Interface mutations in a minibinder against a Sharpea XRE-family regulator

The target was the XRE-family HTH domain DNA-binding transcriptional regulator from Sharpea.

Target sequence: MKKEFTVEYQQVLVGMRIRELRKKQGMSQEALALRSGVDRTYITTLEAGTRNMSIVSISKVCHGLNLSLEEFFTSPLFGQLIQDDTEE

Starting minibinder sequence: SAAPKLSRLQRGILLNLFGNDAIERGRERGEPVTREELRRAFEEALRRFGQPPDAIEAYMDELVDEMAAAQ

Modelled complex:
Amino acid sequence: MKKEFTVEYQQVLVGMRIRELRKKQGMSQEALALRSGVDRTYITTLEAGTRNMSIVSISKVCHGLNLSLEEFFTSPLFGQLIQDDTEE
Amino acid sequence: SAAPKLSRLQRGILLNLFGNDAIERGRERGEPVTREELRRAFEEALRRFGQPPDAIEAYMDELVDEMAAAQ
């Protein structure tokens, strides 16, 4: 019963992040689809949070955004900053 | 020397991404993915991102059941 772990909630957050990064780069959904090697409808449904995602699909989108998966997840949308606990 | 920490939410999303990939590959084979295969996909996700499994162990079991049933 934890809402933050439901598939629907997670899909919405990932879609919001995709849209945010795409718009920050001034890119249309069609342009991102082309760069990612997917249909425009795939991008549209990902951004709407209405489609299941896999690591392969998200990796294609990250490639189209010219970002690593780690950079994709670095956002307040996911509730934290990523960093090491300790350094040597 | 520790790997970057991901939040519980980020780890949950990662598990879903890897689990969905396993399911898609199973559909391509014409075979439903087993709970064991889903668990291995989740363990792979955590290992690749240097994440300890202990913070989400109960969540992992629930997610395996949910994803296996959705096939």

Nothing was measured experimentally; all structures and binding effects were computational predictions.

The first design, carrying D21T and E24Q, probably bound less strongly than the starting sequence, which remained the baseline. In the binder's first helix, Asp21 had rested against target Ile55, and Glu24 had grazed target Ser54. The mutations removed two negative charges, and the variant could not be placed reliably on the target. Neither acid had formed a salt bridge with the target, so the contacts did not readily explain the loss.

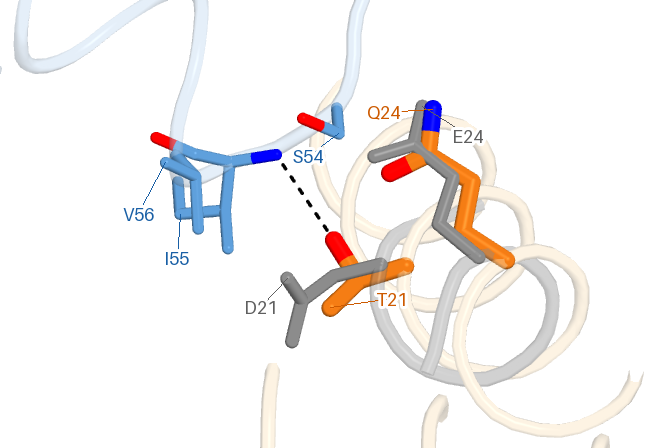
D21T and E24Q near target Ser54, Ile55 and Val56, with old side chains in gray, new ones in orange and target residues in blue. Dashes in these pictures mark polar contacts in a single prediction; the text counts only contacts that most of the models share.

With N20L and Y59M, predicted affinity sank far below the baseline. Binder Asn20 had hydrogen-bonded to the backbone of target Met53, while Tyr59, in the third helix, had touched target Phe5 and hydrogen-bonded to target Gln10. No dependable binding mode emerged, possibly because the nonpolar replacements could not supply these bonds.

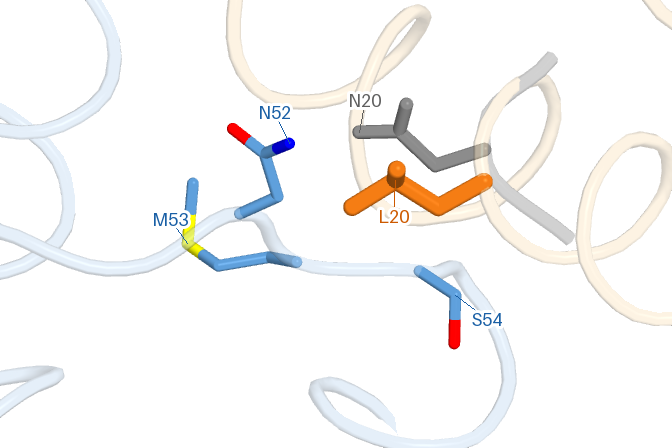
N20L laid onto the earlier design's pose, beside target Asn52, Met53 and Ser54.

The predicted effect of R8A with N20K was much weaker binding. Binder Arg8 had lain against target Phe5, close to the like charge of target Lys2. Alanine removed that charge but also most of the side chain, and lysine replaced the amide that had bonded to target Met53. The modelled complex was uncertain, and either mutation could have been responsible.

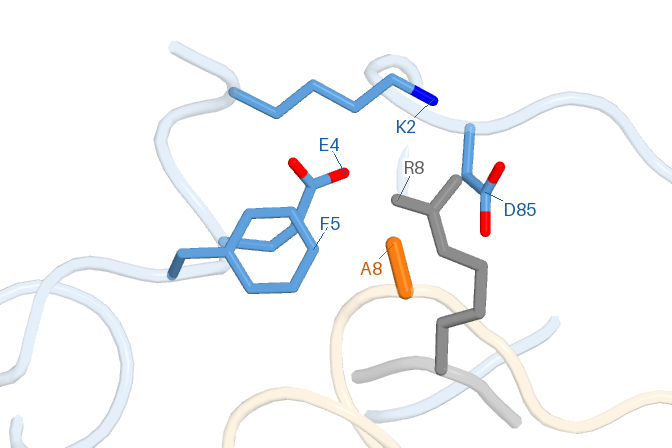
R8A with target Lys2, Glu4, Phe5 and Asp85.

Together, G12S and N16R were predicted to strengthen the interaction greatly. In the first helix, Gly12 had only brushed target Gln10, whereas Ser12 hydrogen-bonded to it and packed against target Phe5. Binder Arg16 bonded to target Gln10 as Asn16 had, and its longer side chain also reached target Val7 and hydrogen-bonded to the Phe5 backbone. Nearby, binder Leu9 exchanged target Tyr9 for Gln10, and binder Ile13 lost contact with target Val14. The richer hydrogen-bond network plausibly explained the gain, although neither mutation was tested alone. This design became the baseline.

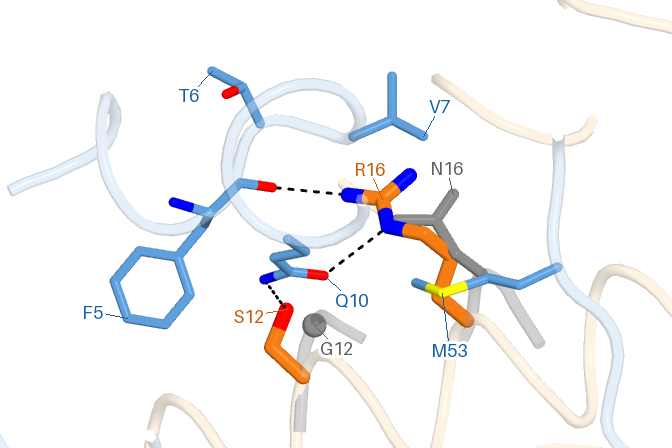
G12S and N16R among target Phe5, Thr6, Val7, Gln10 and Met53.

The design with L17M and N20G probably bound much less strongly. Binder Leu17 had nestled among target Met53, Ser54, Ile55, Ile58 and Phe73, with a main-chain hydrogen bond to Ile55. The variant had no well-defined position on the target. Flexible methionine may have filled this site less well, while glycine gave up the side-chain bond to target Met53 and may have loosened the helix.

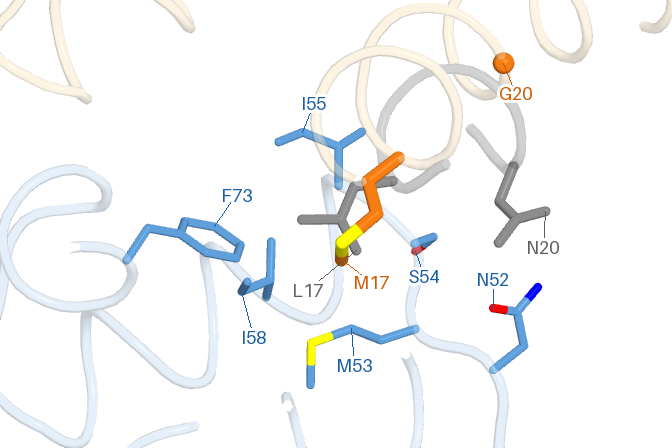
L17M and N20G with target Met53, Ser54, Ile55, Ile58 and Phe73.

The computed affinity of the R8Y and R16W design fell far below the baseline. Binder Tyr8 preserved the contact with target Phe5. Trp16 lay against target Val7 and Gln10 but made neither of the arginine's hydrogen bonds. Added packing, of binder Leu9 on target Phe5 and binder Ile13 on target Val14, did not compensate, which suggested that polar bonds mattered more than bulk at position 16.

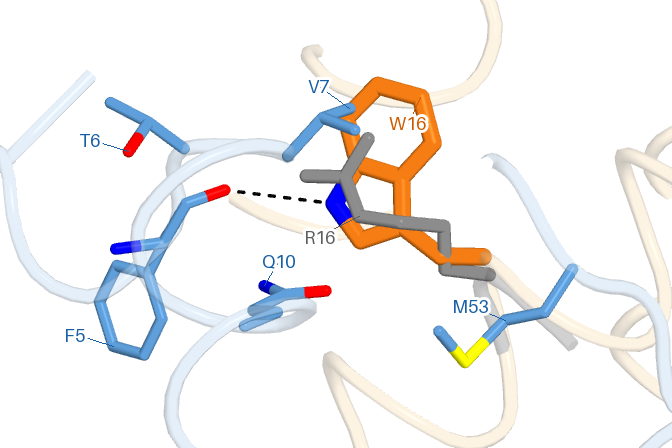
R16W beside target Phe5, Val7 and Gln10.

The expected result of R8F with N20Y was weaker binding. Binder Phe8 still met target Phe5. Tyr20 spread across target Val7, Asn52, Met53 and Ser54 and hydrogen-bonded to Asn52, but the bond from Asn20 to the target Met53 backbone was gone. The broader contact may have been a poor exchange for that bond, though a cost from R8F could not be excluded.

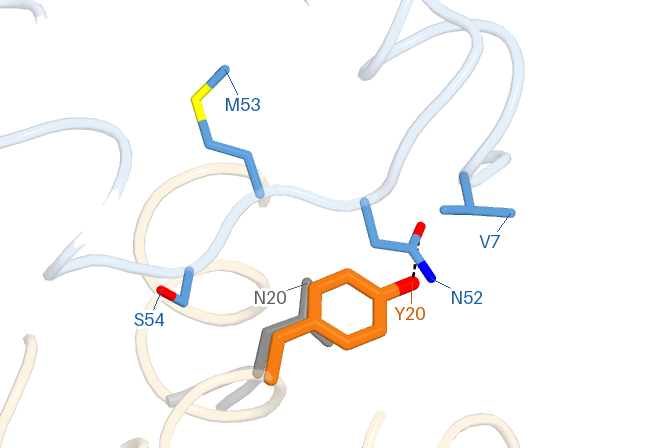
N20Y with target Val7, Asn52, Met53 and Ser54.

R16P and E24Q were predicted to weaken the interaction severely. Binder Glu24 had been marginal to the interface, whereas Arg16 had engaged target Phe5, Val7 and Gln10. Proline cannot reproduce the arginine's hydrogen bonds and tends to break helices, making it the likelier reason that no convincing complex was obtained.

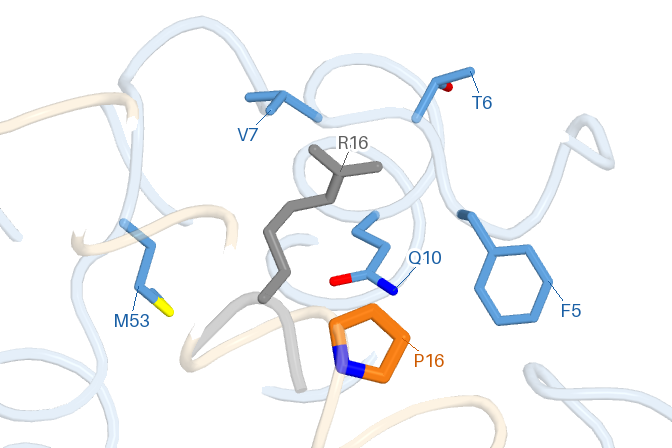
R16P near target Phe5, Val7 and Gln10.

The design combining I13Y and F18I probably bound far less strongly. Binder Ile13 had fitted against target Gln10, Phe73 and Phe78, and binder Phe18 had covered target Ile55. The variant's placement was too uncertain to assign contacts. A large ring with a polar hydroxyl may have crowded the mostly hydrophobic site around position 13, and the shorter side chain at 18 may have added to the loss.

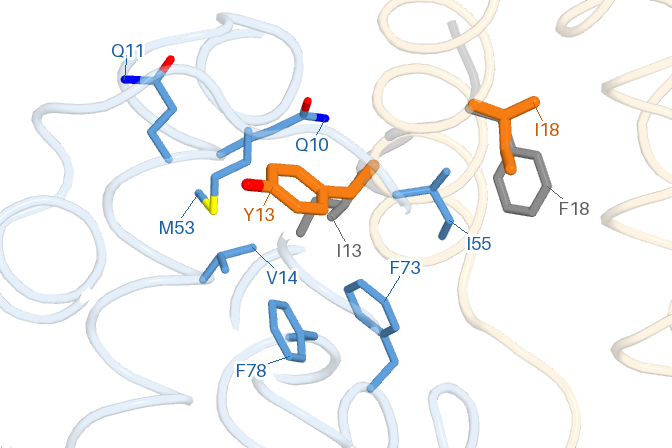
I13Y and F18I with target Gln10, Val14, Ile55, Phe73 and Phe78.

With S7F and L9R, modelled affinity dropped below the baseline. Ser7, in the loop before the binder's first helix, had hydrogen-bonded to the backbone of target Phe78; phenylalanine found no lasting partner. Binder Leu9 had packed against target Gln10, Leu13 and Phe78, whereas arginine only skimmed Phe78 and Gly79. Both the lost bond and the lost hydrophobic packing could have contributed.

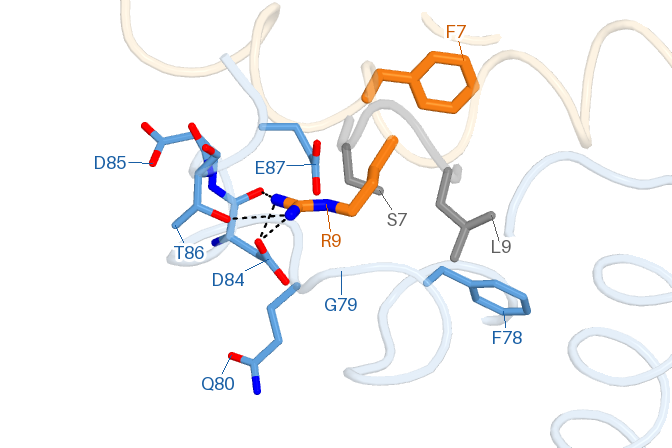
S7F and L9R near target Phe78, Gly79 and Gln80.

The predicted effect of R8K with F18M was that binding became neither stronger nor weaker. Binder Lys8 took over the contact with target Phe5, and binder Met18 the contact with target Ile55. A long basic side chain and a flexible hydrophobic one thus appeared to be adequate substitutes. Neither mutation was carried forward.

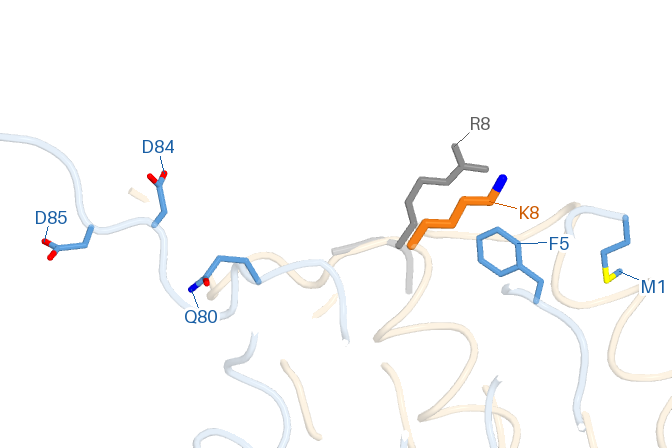
R8K with target Met1, Phe5, Gln80, Asp84 and Asp85.

Pairing R8K with L9K was predicted to weaken the interaction greatly. The binder could no longer be positioned with confidence. Because R8K had been tolerated in the preceding design, L9K was the more probable cause. Like arginine before it, lysine put a charge where leucine had met the nonpolar side chains of target Leu13 and Phe78.

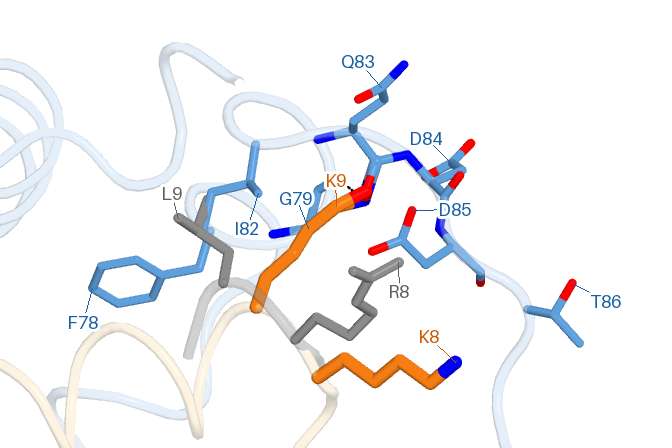
R8K and L9K near target Phe78, Gly79 and Ile82.

The R16N and F49H design probably bound much less strongly. Binder Asn16 kept a hydrogen bond to target Gln10 but did not reach target Val7 or the Phe5 backbone. In the second helix, Phe49 had leaned on target Leu69 and Glu70, while histidine scarcely reached Leu69. New contacts of binder Leu9 with target Ile82 and binder Glu66 with target Met1 did not offset these losses. The result was consistent with an important role for Arg16 but did not isolate it.

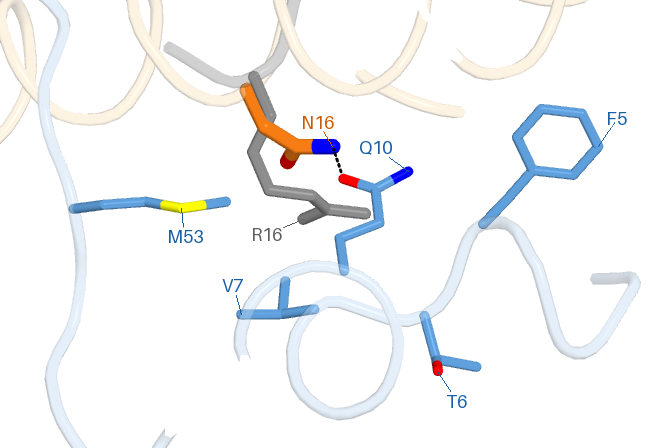
R16N beside target Phe5, Val7 and Gln10.

With F18Y and I56D, predicted affinity rose above the baseline. Binder Tyr18 packed against target Ile55 as phenylalanine had, and binder loop position 56 made no persistent target contact as either isoleucine or aspartate. Both mutations made the binder more polar, but the contacts did not explain the gain. This design, which retained G12S and N16R, became the baseline.

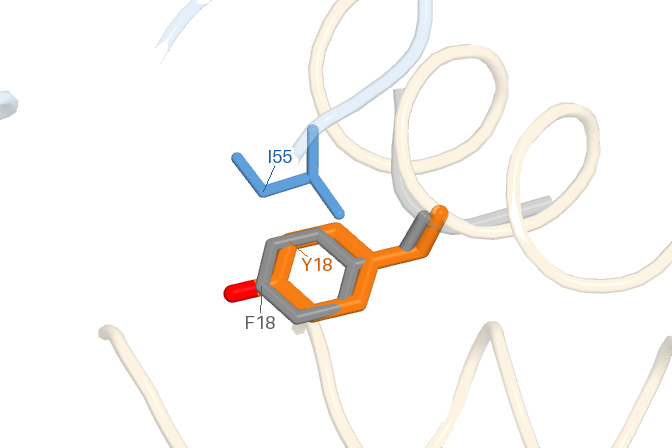
F18Y next to target Ile55.

The expected outcome of L6F with F49W was essentially unchanged binding. In the binder's opening loop, Leu6 had touched target Ile82, and phenylalanine met target Glu70 and Phe73 instead. Binder Trp49 maintained the packing on target Leu69 and Glu70. The larger aromatic side chains seemed to be accommodated without net benefit, and the baseline was kept.

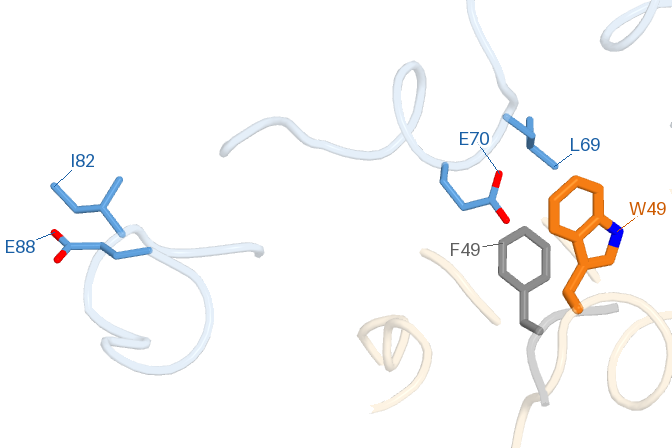
F49W with target Leu69, Glu70, Ile82 and Glu88.

S12Y and L17Y were predicted to weaken the interaction sharply. Binder Tyr12 still touched target Phe5 but lacked the serine's hydrogen bond to target Gln10. Tyr17 retained the leucine's contacts with target Met53, Ser54, Ile55 and Ile58, including the main-chain bond, yet the binder shifted on the target. One or both rings may have been too large for the original fit.

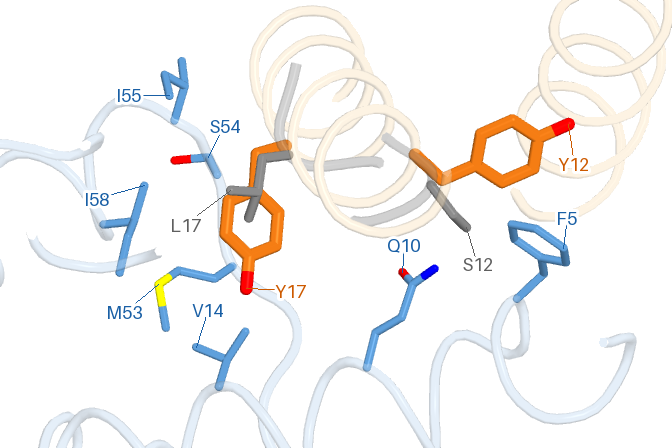
S12Y and L17Y among target Phe5, Gln10, Met53, Ser54, Ile55 and Ile58.

The design carrying P4H and I13Y probably bound far less strongly. Pro4, in the binder's opening loop, had made only glancing contact with target Gln83, whereas binder Ile13 had sat among target Gln10, Val14, Phe73 and Phe78. No reliable arrangement of the two chains was found. I13Y had now given this result with two different partner mutations, which pointed to a poor fit for tyrosine at this site.

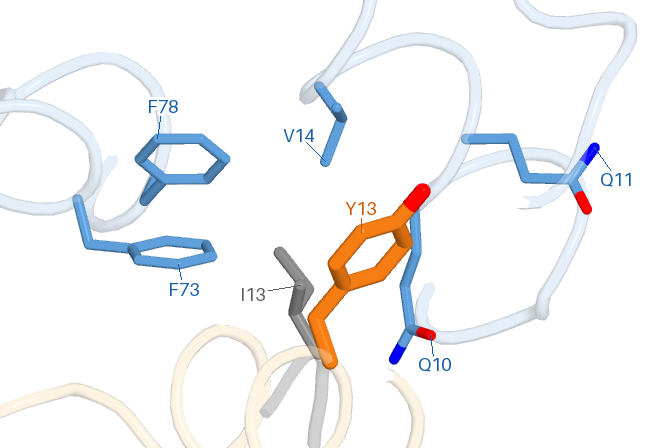
I13Y with target Gln10, Gln11, Val14, Phe73 and Phe78.

With L9M and Y18M, computed affinity fell below the baseline. Binder Met9 kept the leucine's contacts with target Glu4, Gln10, Leu13 and Phe78 and added target Tyr9. Binder Met18 stayed on target Ile55, and binder Ser7 gained contact with target Gly79. These contacts did not account for the decline, although two flexible methionines may have been more costly to order at the interface.

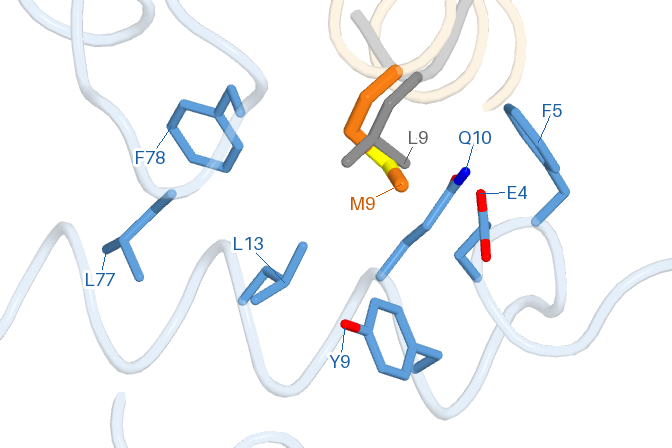
L9M among target Glu4, Tyr9, Gln10, Leu13 and Phe78.

The best design overall carried G12S, N16R, F18Y and I56D. It was predicted to bind far more strongly than the starting sequence, and its interface was modelled with confidence.

Final sequence: SAAPKLSRLQRSILLRLYGNDAIERGRERGEPVTREELRRAFEEALRRFGQPPDADEAYMDELVDEMAAAQ

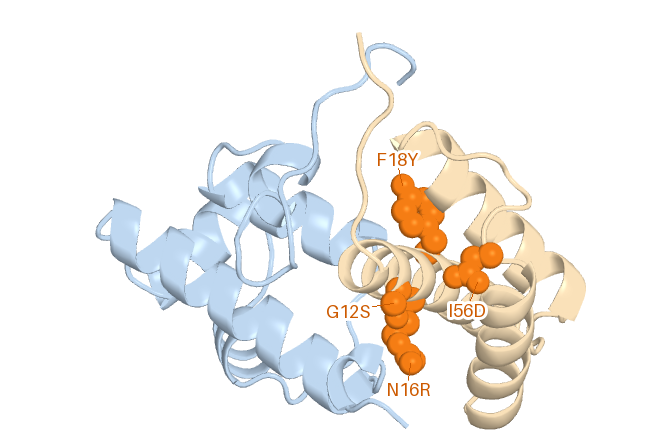
The final complex, with the target in pale blue, the binder in pale orange and side chains that differ from the start as orange spheres.

Taken together, the predictions favored a first helix with medium-sized aliphatic side chains at the center of the interface: Leu9 against target Leu13 and Phe78, Ile13 against target Val14, Phe73 and Phe78, and Leu17 against target Met53, Ile55 and Ile58. Around them, they favored polar side chains that often bonded to the target's backbone. A small Ser12 and a long Arg16 both engaged target Gln10, with the arginine also reaching the backbone of target Phe5. Binder Asn20 bonded to the backbone of target Met53, binder Ser7 to that of target Phe78, and the binder's own Gln10, which was never varied, to those of target Phe73 and Gln80.

The edges appeared more permissive. Binder position 8 accepted arginine or lysine against target Phe5, and position 49 accepted phenylalanine or tryptophan against target Leu69 and Glu70, beside a salt bridge from binder Arg48 to that glutamate. Position 18 was suited by a sizeable side chain over target Ile55, and the best design paired tyrosine there with Asp56. Because mutations came in pairs, individual effects remained inferences, but the predictions disfavored designs with a positive charge at binder position 9, tyrosine at 12, 13 or 17, proline within the first helix, or replacements of Ser7, Arg16 or Asn20 that gave up their hydrogen bonds, even in exchange for more packing.